# Editing a nanobody against a DUF6294 protein

The surface this nanobody covers is an acidic patch of loops and strands, dotted with histidines and bordered by the end of the chain. It belongs to a DUF6294 domain-containing protein from Arachidicoccus sp. BS20. All structures and outcomes here are computational predictions, untested by experiment.

Target sequence: MPHKSFAFQEIRKGDCTIFSGATFTLYANGAINWRCNIKSSDSGDEWDGYIICYNANNVELWREHFHFDIHDGNVIKRWDETRKPDTKKAHSFNEANRIVFTCNC

Starting nanobody: QVQLVESGGGLVQAGGSLRLSCAASGFLGNVTRMAWYRQAPGKEREWVAAINVPRGSTRYADSVKGRFTISRDNAKNTVYLQMNSLKPEDTAVYYCNVKERISDSPNKKYWGQGTQVTVSA

Folding the sequences together gives this model.
């Protein structure tokens, strides 16, 4: 199945670290996968925010809410999440150009 | 000035209940997280429970899940810890912890003075 993959360097937001080697994959049918290793320096933290997709002209095509309960402080956790096919994301697949994160952590 | 005032600690028999309170005031920015930690003699301080202020979501350490409930008064920055089915191993000094976000600054973290909880067999 046709897909677009985006790789990421280390992302630090507040107390949270998403380690280098994280990937986001968009499939032509609008399914998506997000995969990373993550930690927080505080126990009881969560990653909460959006993954936002833009076209080449920086127009937002869609955004998806993502949440992960990190729970244990200073413990590296694996976050691997797939979302079902989606017609809106499938419709914009050819235009999809850039992935941006927002986060409260 | 930021102030955290903890209350509700005391001596209780095993199986009993206590309700801790932490009244927080003096913040310039937004409170983003309120939490309880505890430290027993000779042990490292450990996280007990947290509440995310914008979302209202709650999280608990495995050792207290199902027995303790964290809650917040939305009208004021006061966080509570309802402790039920208390065990001698819950004996500790309990600390309130608050995170504040001021504009573009990193999160500021504040600690209370602690309140003693003693659970007798």
């Amino acid at each position: 199945m046709p897909h677009k993959s985006f790789a990421f360097q280390e992302i630090r937001k507040g107390d949270c670290t998403i380690f280098s080697g994280a990937t986001f994959t968009l499939y032509a049918n609008g399914a998506i996968n997000w995969r990373c290793n993550i930690k927080s320096s505080d126990s009881g933290d969560e990653w909460d925010g959006y993954i936002i997709c833009y076209n080449a002209n920086n127009v937002e095509l869609w955004r998806e809410h993502f949440h992960f309960d990190i729970h244990d402080g200073n413990v590296i956790k694996r976050w691997d999440e797939t979302r079902k096919p989606d017609t809106k994301k499938a419709h914009s697949f050819n235009e999809a150009n850039r992935i941006v994160f927002t986060c409260n952590c | 000035q930021v102030q955290l005032v903890e209350s509700g600690g005391g001596l209780v028999q095993a199986g009993g209940s206590l309700r801790l309170s932490c009244a927080a005031s003096g913040f310039l920015g937004n409170v983003t997280r309120m939490a309880w930690y505890r430290q027993a003699p000779g042990k490292e301080r450990e996280w007990v429970a947290a509440i995310n202020v914008p979302r209202g979501s709650t999280r608990y350490a495995d050792s207290v899940k199902g027995r303790f409930t964290i809650s917040r008064d939305n009208a004021k920055n006061t966080v509570y810890l309802q402790m039920n089915s208390l065990k001698p191993e819950d004996t500790a000094v309990y600390y309130c912890n608050v995170k504040e976000r001021i504009s573009d600054s990193p999160n500021k973290k504040y600690w209370g003075q602690g309140t003693q909880v003693t659970v007798s067999a």

Numbering runs sequentially along each chain, without an antibody scheme. The binder's CDR2 faces target E46, D48, H67 and D69, its CDR1 and CDR3 reach target D15, D42 and D45, and framework W47 rests on target S43, G44 and H71. Every edit is to the binder, and each design is compared with the reference, the best design so far.

## R59->K and N107->L

True or false: R59->K with N107->L costs some predicted binding. False; it is retained, and the reference stays.

In CDR2, lysine keeps the positive charge, trading arginine's salt bridge with target E46 for one with D69, though the hydrogen bond to G44 goes. In CDR3, N107 only grazes the target, while leucine rests against target G14.

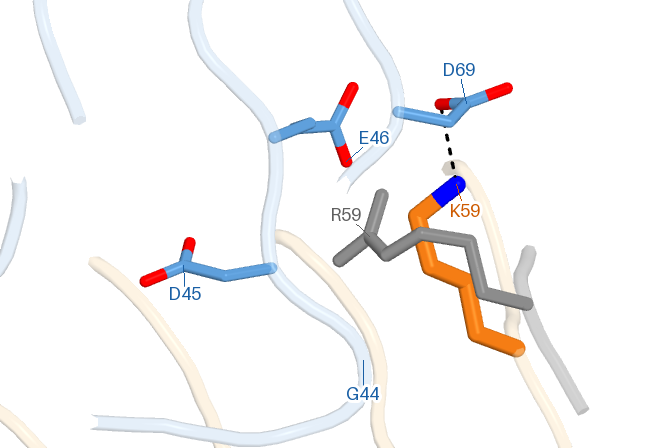
R59->K beside target G44, D45, E46 and D69, with the old side chain gray, the new one orange and target residues blue. These views use one predicted model apiece and draw its polar contacts as dashes; the discussion ignores those that don't recur across predictions.

## R55->N and R59->N

Are R55->N and R59->N together harmful or helpful to the modelled complex? Harmful.

These CDR2 arginines pair with target D48 and E46, respectively. With both replaced by short, neutral asparagines, the binder finds no reliable placement. Lost charge pairing is a likely cause, though the edits cannot be separated.

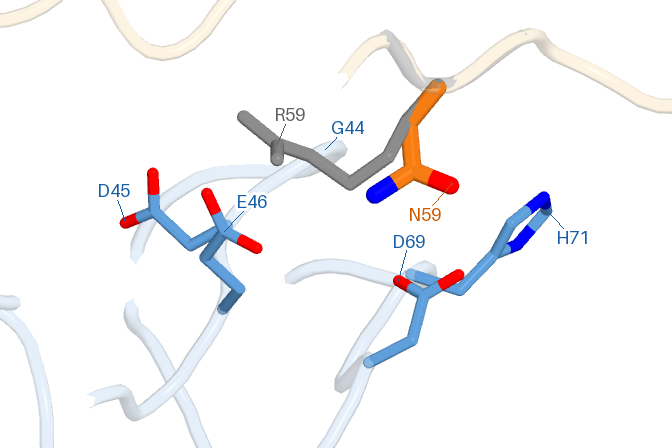
R59->N, laid onto the reference pose, near target G44, D45, E46 and D69.

## A50->N

How does A50->N stack up against the reference on predicted binding? Behind it.

This CDR2 alanine just brushes target G44, and the asparagine design has no dependable pose. A larger polar group may not fit so close to the target's loop.

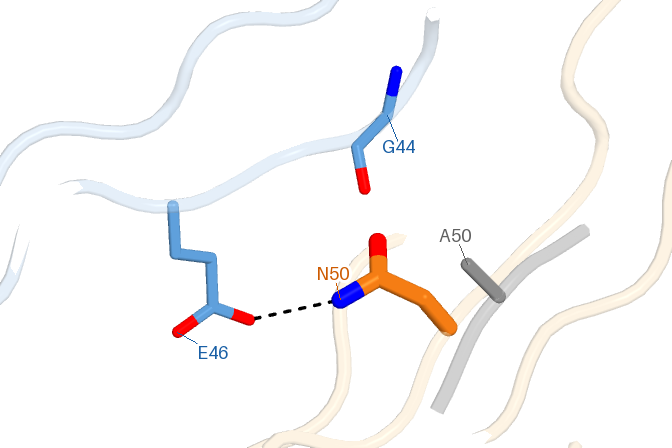
A50->N near target G44 and E46.

## P106->V

Is P106->V a predicted improvement over the reference? Yes, and it becomes the new reference.

The CDR3 proline has no lasting target contact, and valine only skims target G14. Nearby, however, binder D104 gains a salt bridge with target K13. Removing proline's backbone constraint may let the loop settle more favorably.

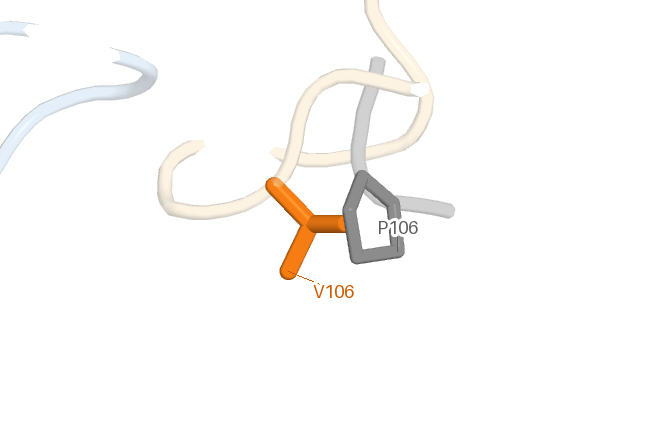
P106->V, with no target residue close enough to draw.

## R59->G and N107->S

Could you tell me whether R59->G with N107->S improves predicted affinity? No, it drops sharply.

In the reference, R59 pairs with target D69, while N107 hydrogen-bonds to target D15 and the C105 backbone. Glycine removes the charged side chain and serine shortens the polar one. No convincing pose emerges, and either edit could be responsible.

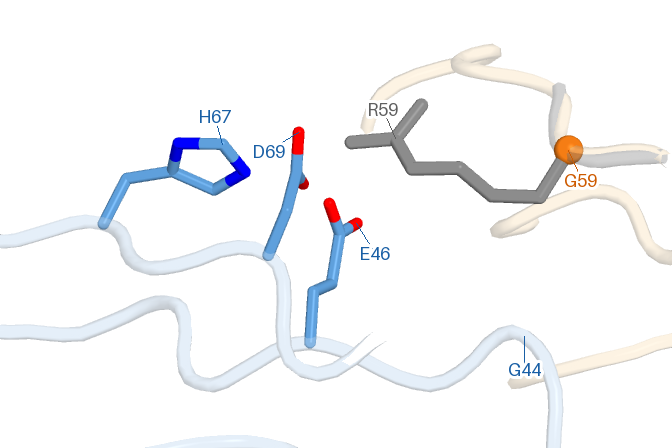
R59->G, laid onto the reference pose, near target G44, E46, H67 and D69.

## N107->R

True or false: N107->R weakens predicted binding. False; it holds level, and the reference stays.

Arginine gives up asparagine's hydrogen bond to target D15 but lies against K13 and bonds to the backbone of C103 and C105. Binder R101 loses its own bond to target C105, so the exchange may simply even out.

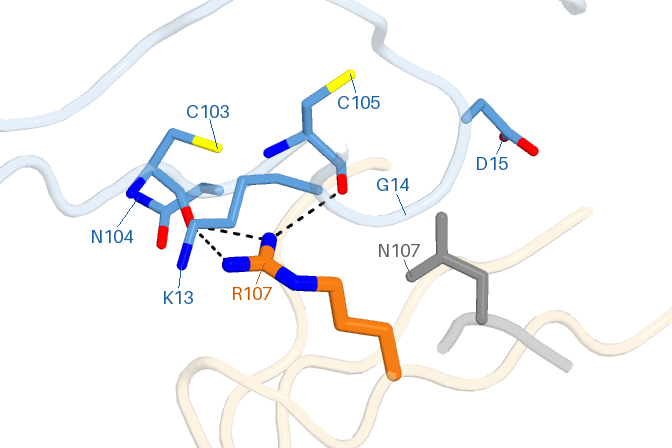
N107->R among target K13, G14, D15, C103, N104 and C105.

## T32->N and T58->Q

Do T32->N and T58->Q together harm or help the modelled complex? They help, and both enter the reference.

In CDR1, threonine lightly touches target N104, and asparagine also brushes C105. Position 58 in CDR2 makes no sustained contact either way. Binder R33 regains a salt bridge with target D45, and binder Y60 a backbone bond to target H71, but the contacts do not reveal which edit helps.

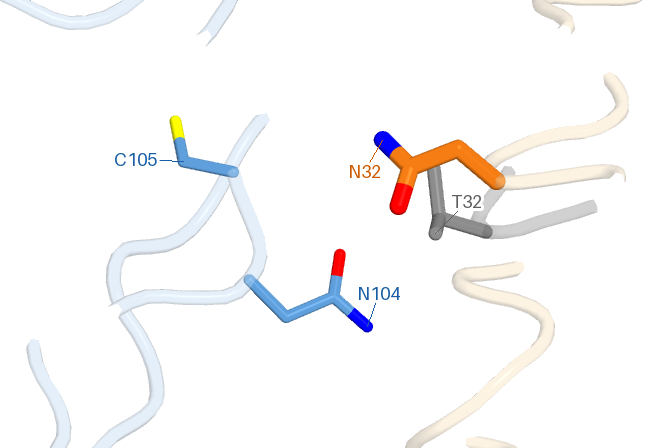
T32->N beside target N104 and C105.

## R59->T

Where does R59->T stand against the reference on predicted binding? Behind it.

Arginine here bridges target E46 and D69 and hydrogen-bonds to H67. Threonine manages only a bond to the target's G44 backbone. This lone edit suggests that the site wants a long, positive side chain, which also fits lysine's earlier showing.

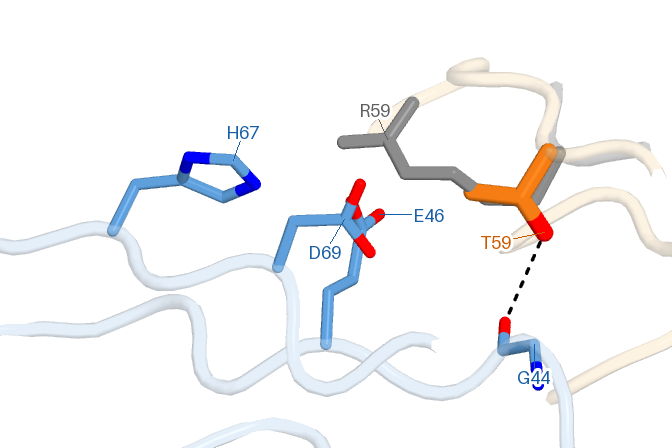
R59->T near target G44, E46, H67 and D69.

## K109->H

Is K109->H a predicted improvement over the reference? No, it is on par and is not kept.

The CDR3 lysine forms salt bridges with target D15 and D42. Histidine replaces them with a hydrogen bond to D15, so a polar partner that reaches this aspartate may suffice without a full charge.

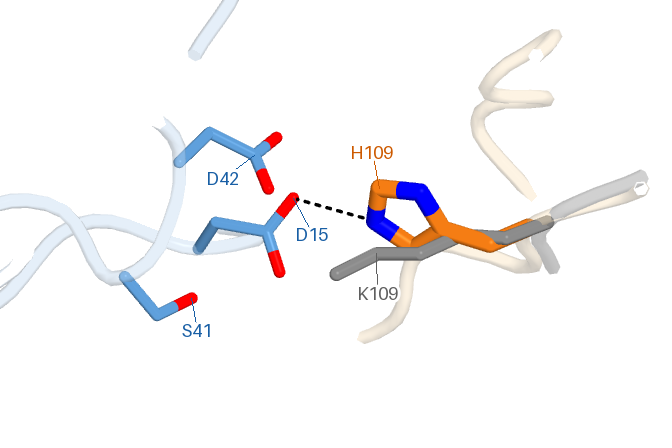
K109->H near target D15, S41 and D42.

## R33->S and S57->R

Would you say R33->S with S57->R improves predicted affinity? No, it falls a long way.

In CDR1, serine loses R33's salt bridges with target D42 and D45 and its bond to the S43 backbone. In CDR2, R57 replaces serine's hydrogen bond to target E46 with salt bridges to E46 and D69, while binder R55 loses its pairing with E46. The new arginine may merely compete with its neighbor while the acidic loop loses a partner, though neither edit is tested alone.

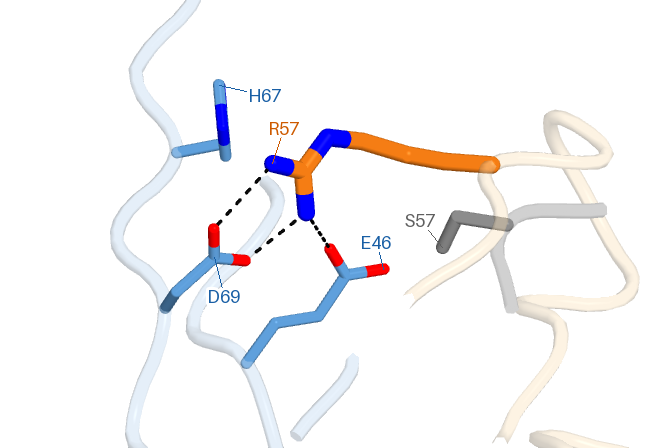
S57->R beside target E46, H67 and D69.

## R59->N and K109->N

True or false: R59->N with K109->N costs predicted binding. True, a great deal of it.

N59 contacts target G44 but abandons E46 and D69. N109, unlike histidine, keeps no hold on target D15, and D42 is lost too. Stripping charge from separate parts of the interface probably compounds the damage.

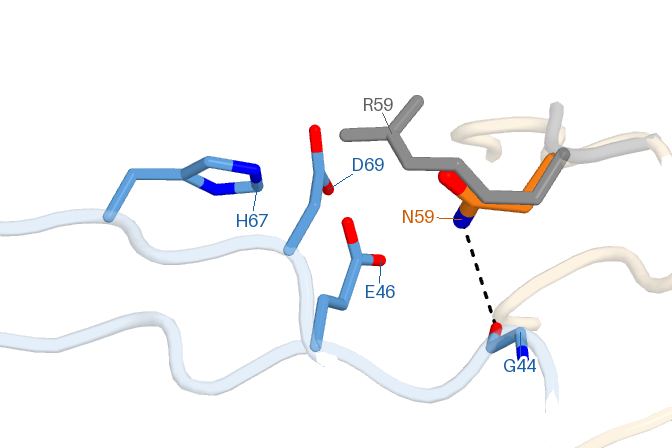
R59->N near target G44, E46, H67 and D69.

## S57->N and D104->S

Are S57->N and D104->S together harmful or helpful to the modelled complex? Harmful.

Asparagine preserves serine's hydrogen bond to target E46. In CDR3, S104 loses aspartate's salt bridge with target K13 and the backbone bond to G14, and binder R33 also loses its salt bridges. That casts suspicion on D104->S without isolating it.

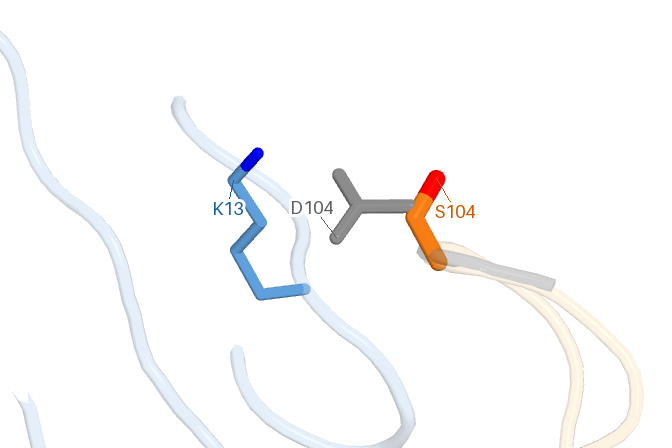
D104->S beside target K13.

## R101->L

How does R101->L compare with the reference on predicted binding? It trails.

The CDR3 arginine hydrogen-bonds to the backbone of target C105. Leucine's side chain cannot, and only grazes target N104. Binder D104 also lets go of target K13, suggesting that R101 helps position the loop.

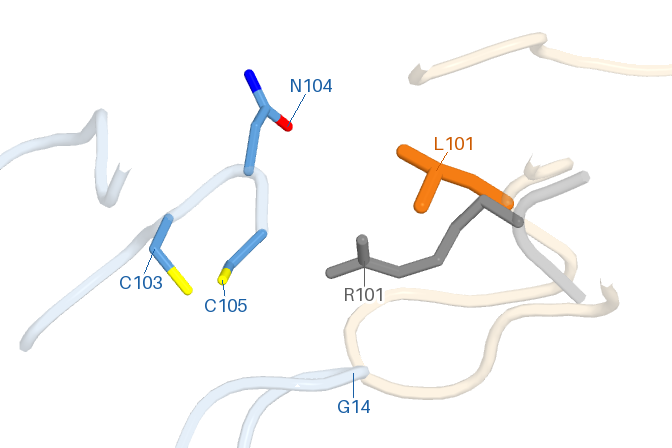
R101->L near target G14, C103, N104 and C105.

## K109->L

Is K109->L a predicted improvement over the reference? No, it is a large step backward.

Leucine offers neither lysine's charge nor histidine's hydrogen bonding, and the design has no trustworthy pose. A hydrophobic group seems poorly suited to the space beside target D15 and D42.

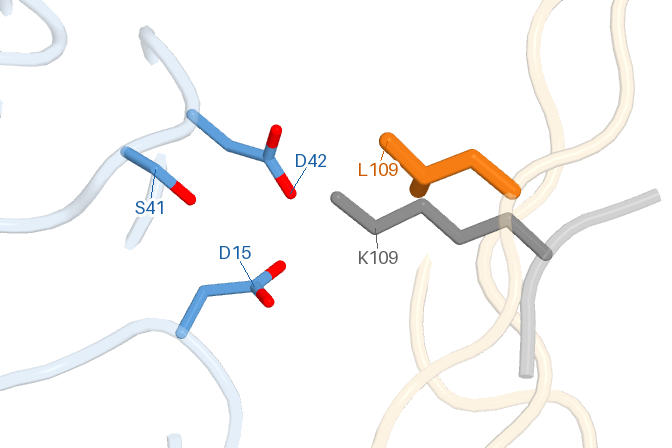
K109->L near target D15, S41 and D42.

## P54->D

Can you tell me whether P54->D improves predicted affinity? No, it drops.

The CDR2 proline sits against target N104. Aspartate hydrogen-bonds to that residue instead, but binder R33 and Y60 lose their links to target D45 and H71. Negative charge near an acidic surface, or the loss of proline's rigidity, may outweigh the new bond.

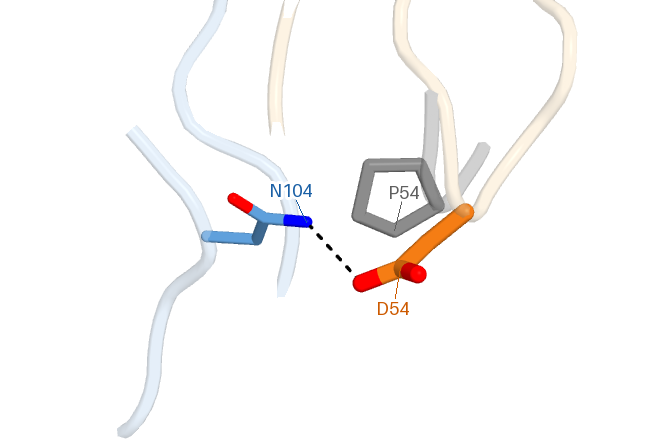
P54->D beside target N104.

## R55->Y

True or false: R55->Y gives up predicted binding. True, and the loss is large.

Arginine pairs with target E46 and D48 and lies against H67. Tyrosine is bulky but neutral, and the binder finds no reliable placement. Together with the earlier asparagine design, this suggests that charge matters here.

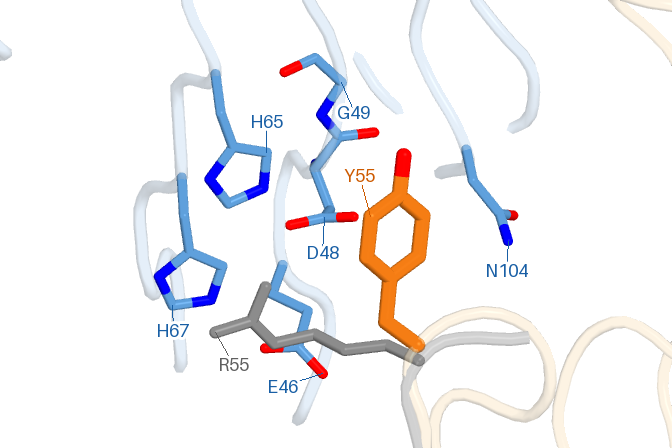
R55->Y, laid onto the reference pose, near target E46, D48, H65 and H67.

## K99->R

Is K99->R harmful or helpful to the modelled complex? Very helpful, and it becomes the reference.

This CDR3 lysine already bridges target D15, D42 and D45. Arginine keeps those partners and adds a hydrogen bond to the backbone of target N104, while binder S105 gains a backbone bond with target G14. Arginine's broad guanidinium group probably lets it hold the acidic cluster and the chain end together.

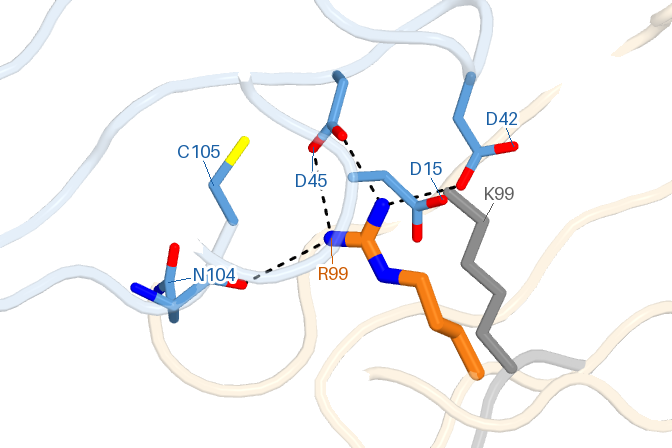
K99->R among target D15, D42, D45, N104 and C105.

## R59->K

How does R59->K alone stack up on predicted binding? Roughly level, so the reference keeps arginine.

Lysine retains the salt bridge with target D69 and still lies against G44 and E46, though it loses the E46 salt bridge and the H71 contact. Length and positive charge again appear sufficient.

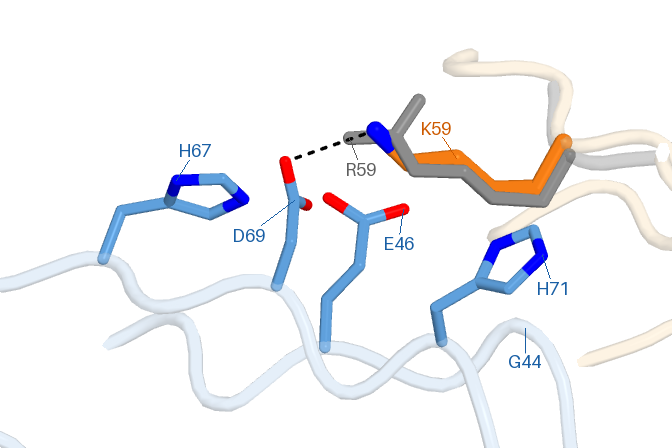
R59->K near target G44, E46, H67, D69 and H71.

## R101->F

Is R101->F a predicted improvement over the reference? No, it is a step backward.

Arginine now hydrogen-bonds to the backbone of target C103 and C105, whereas phenylalanine makes no lasting contact. Binder N32 and S105 also lose their bonds to the target. As with leucine, hydrophobic bulk seems a poor substitute for hydrogen-bond donors.

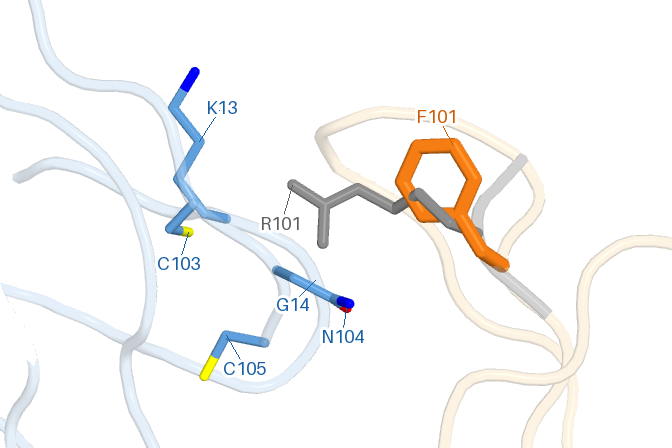
R101->F near target K13, G14, C103, N104 and C105.

## What this target wants

The best design carries T32->N, T58->Q, K99->R and P106->V. It is predicted to bind far better than the start, with a confidently modelled interface.

Final nanobody: QVQLVESGGGLVQAGGSLRLSCAASGFLGNVNRMAWYRQAPGKEREWVAAINVPRGSQRYADSVKGRFTISRDNAKNTVYLQMNSLKPEDTAVYYCNVRERISDSVNKKYWGQGTQVTVSA

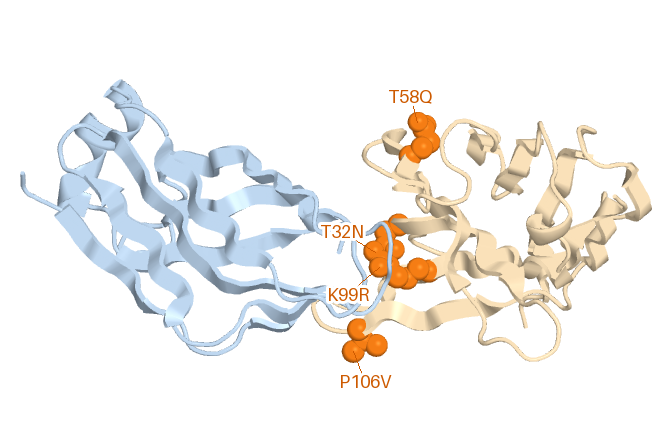
The final complex, with the target pale blue, the binder pale orange and side chains that differ from the start as orange spheres.

The predictions favor long, positive binder side chains facing the target's acids: R55 at E46 and D48, arginine or lysine at position 59 beside D69, and R99 among D15, D42 and D45. Binder R33 also pairs with target D42, though it is never edited alone. Position 109 accepts lysine or histidine, both of which reach target D15.

Around that core, they favor binder R101 donating hydrogen bonds to the target's C-terminal backbone, valine over proline at 106, and probably binder D104 opposite target K13. Position 107 takes asparagine or arginine. The binder's unedited W47 supplies packing against target S43, G44 and H71.

They disfavor neutral replacements at binder positions 55 and 59, hydrophobic side chains at 101 and 109, asparagine at the small A50 site, and aspartate in place of P54.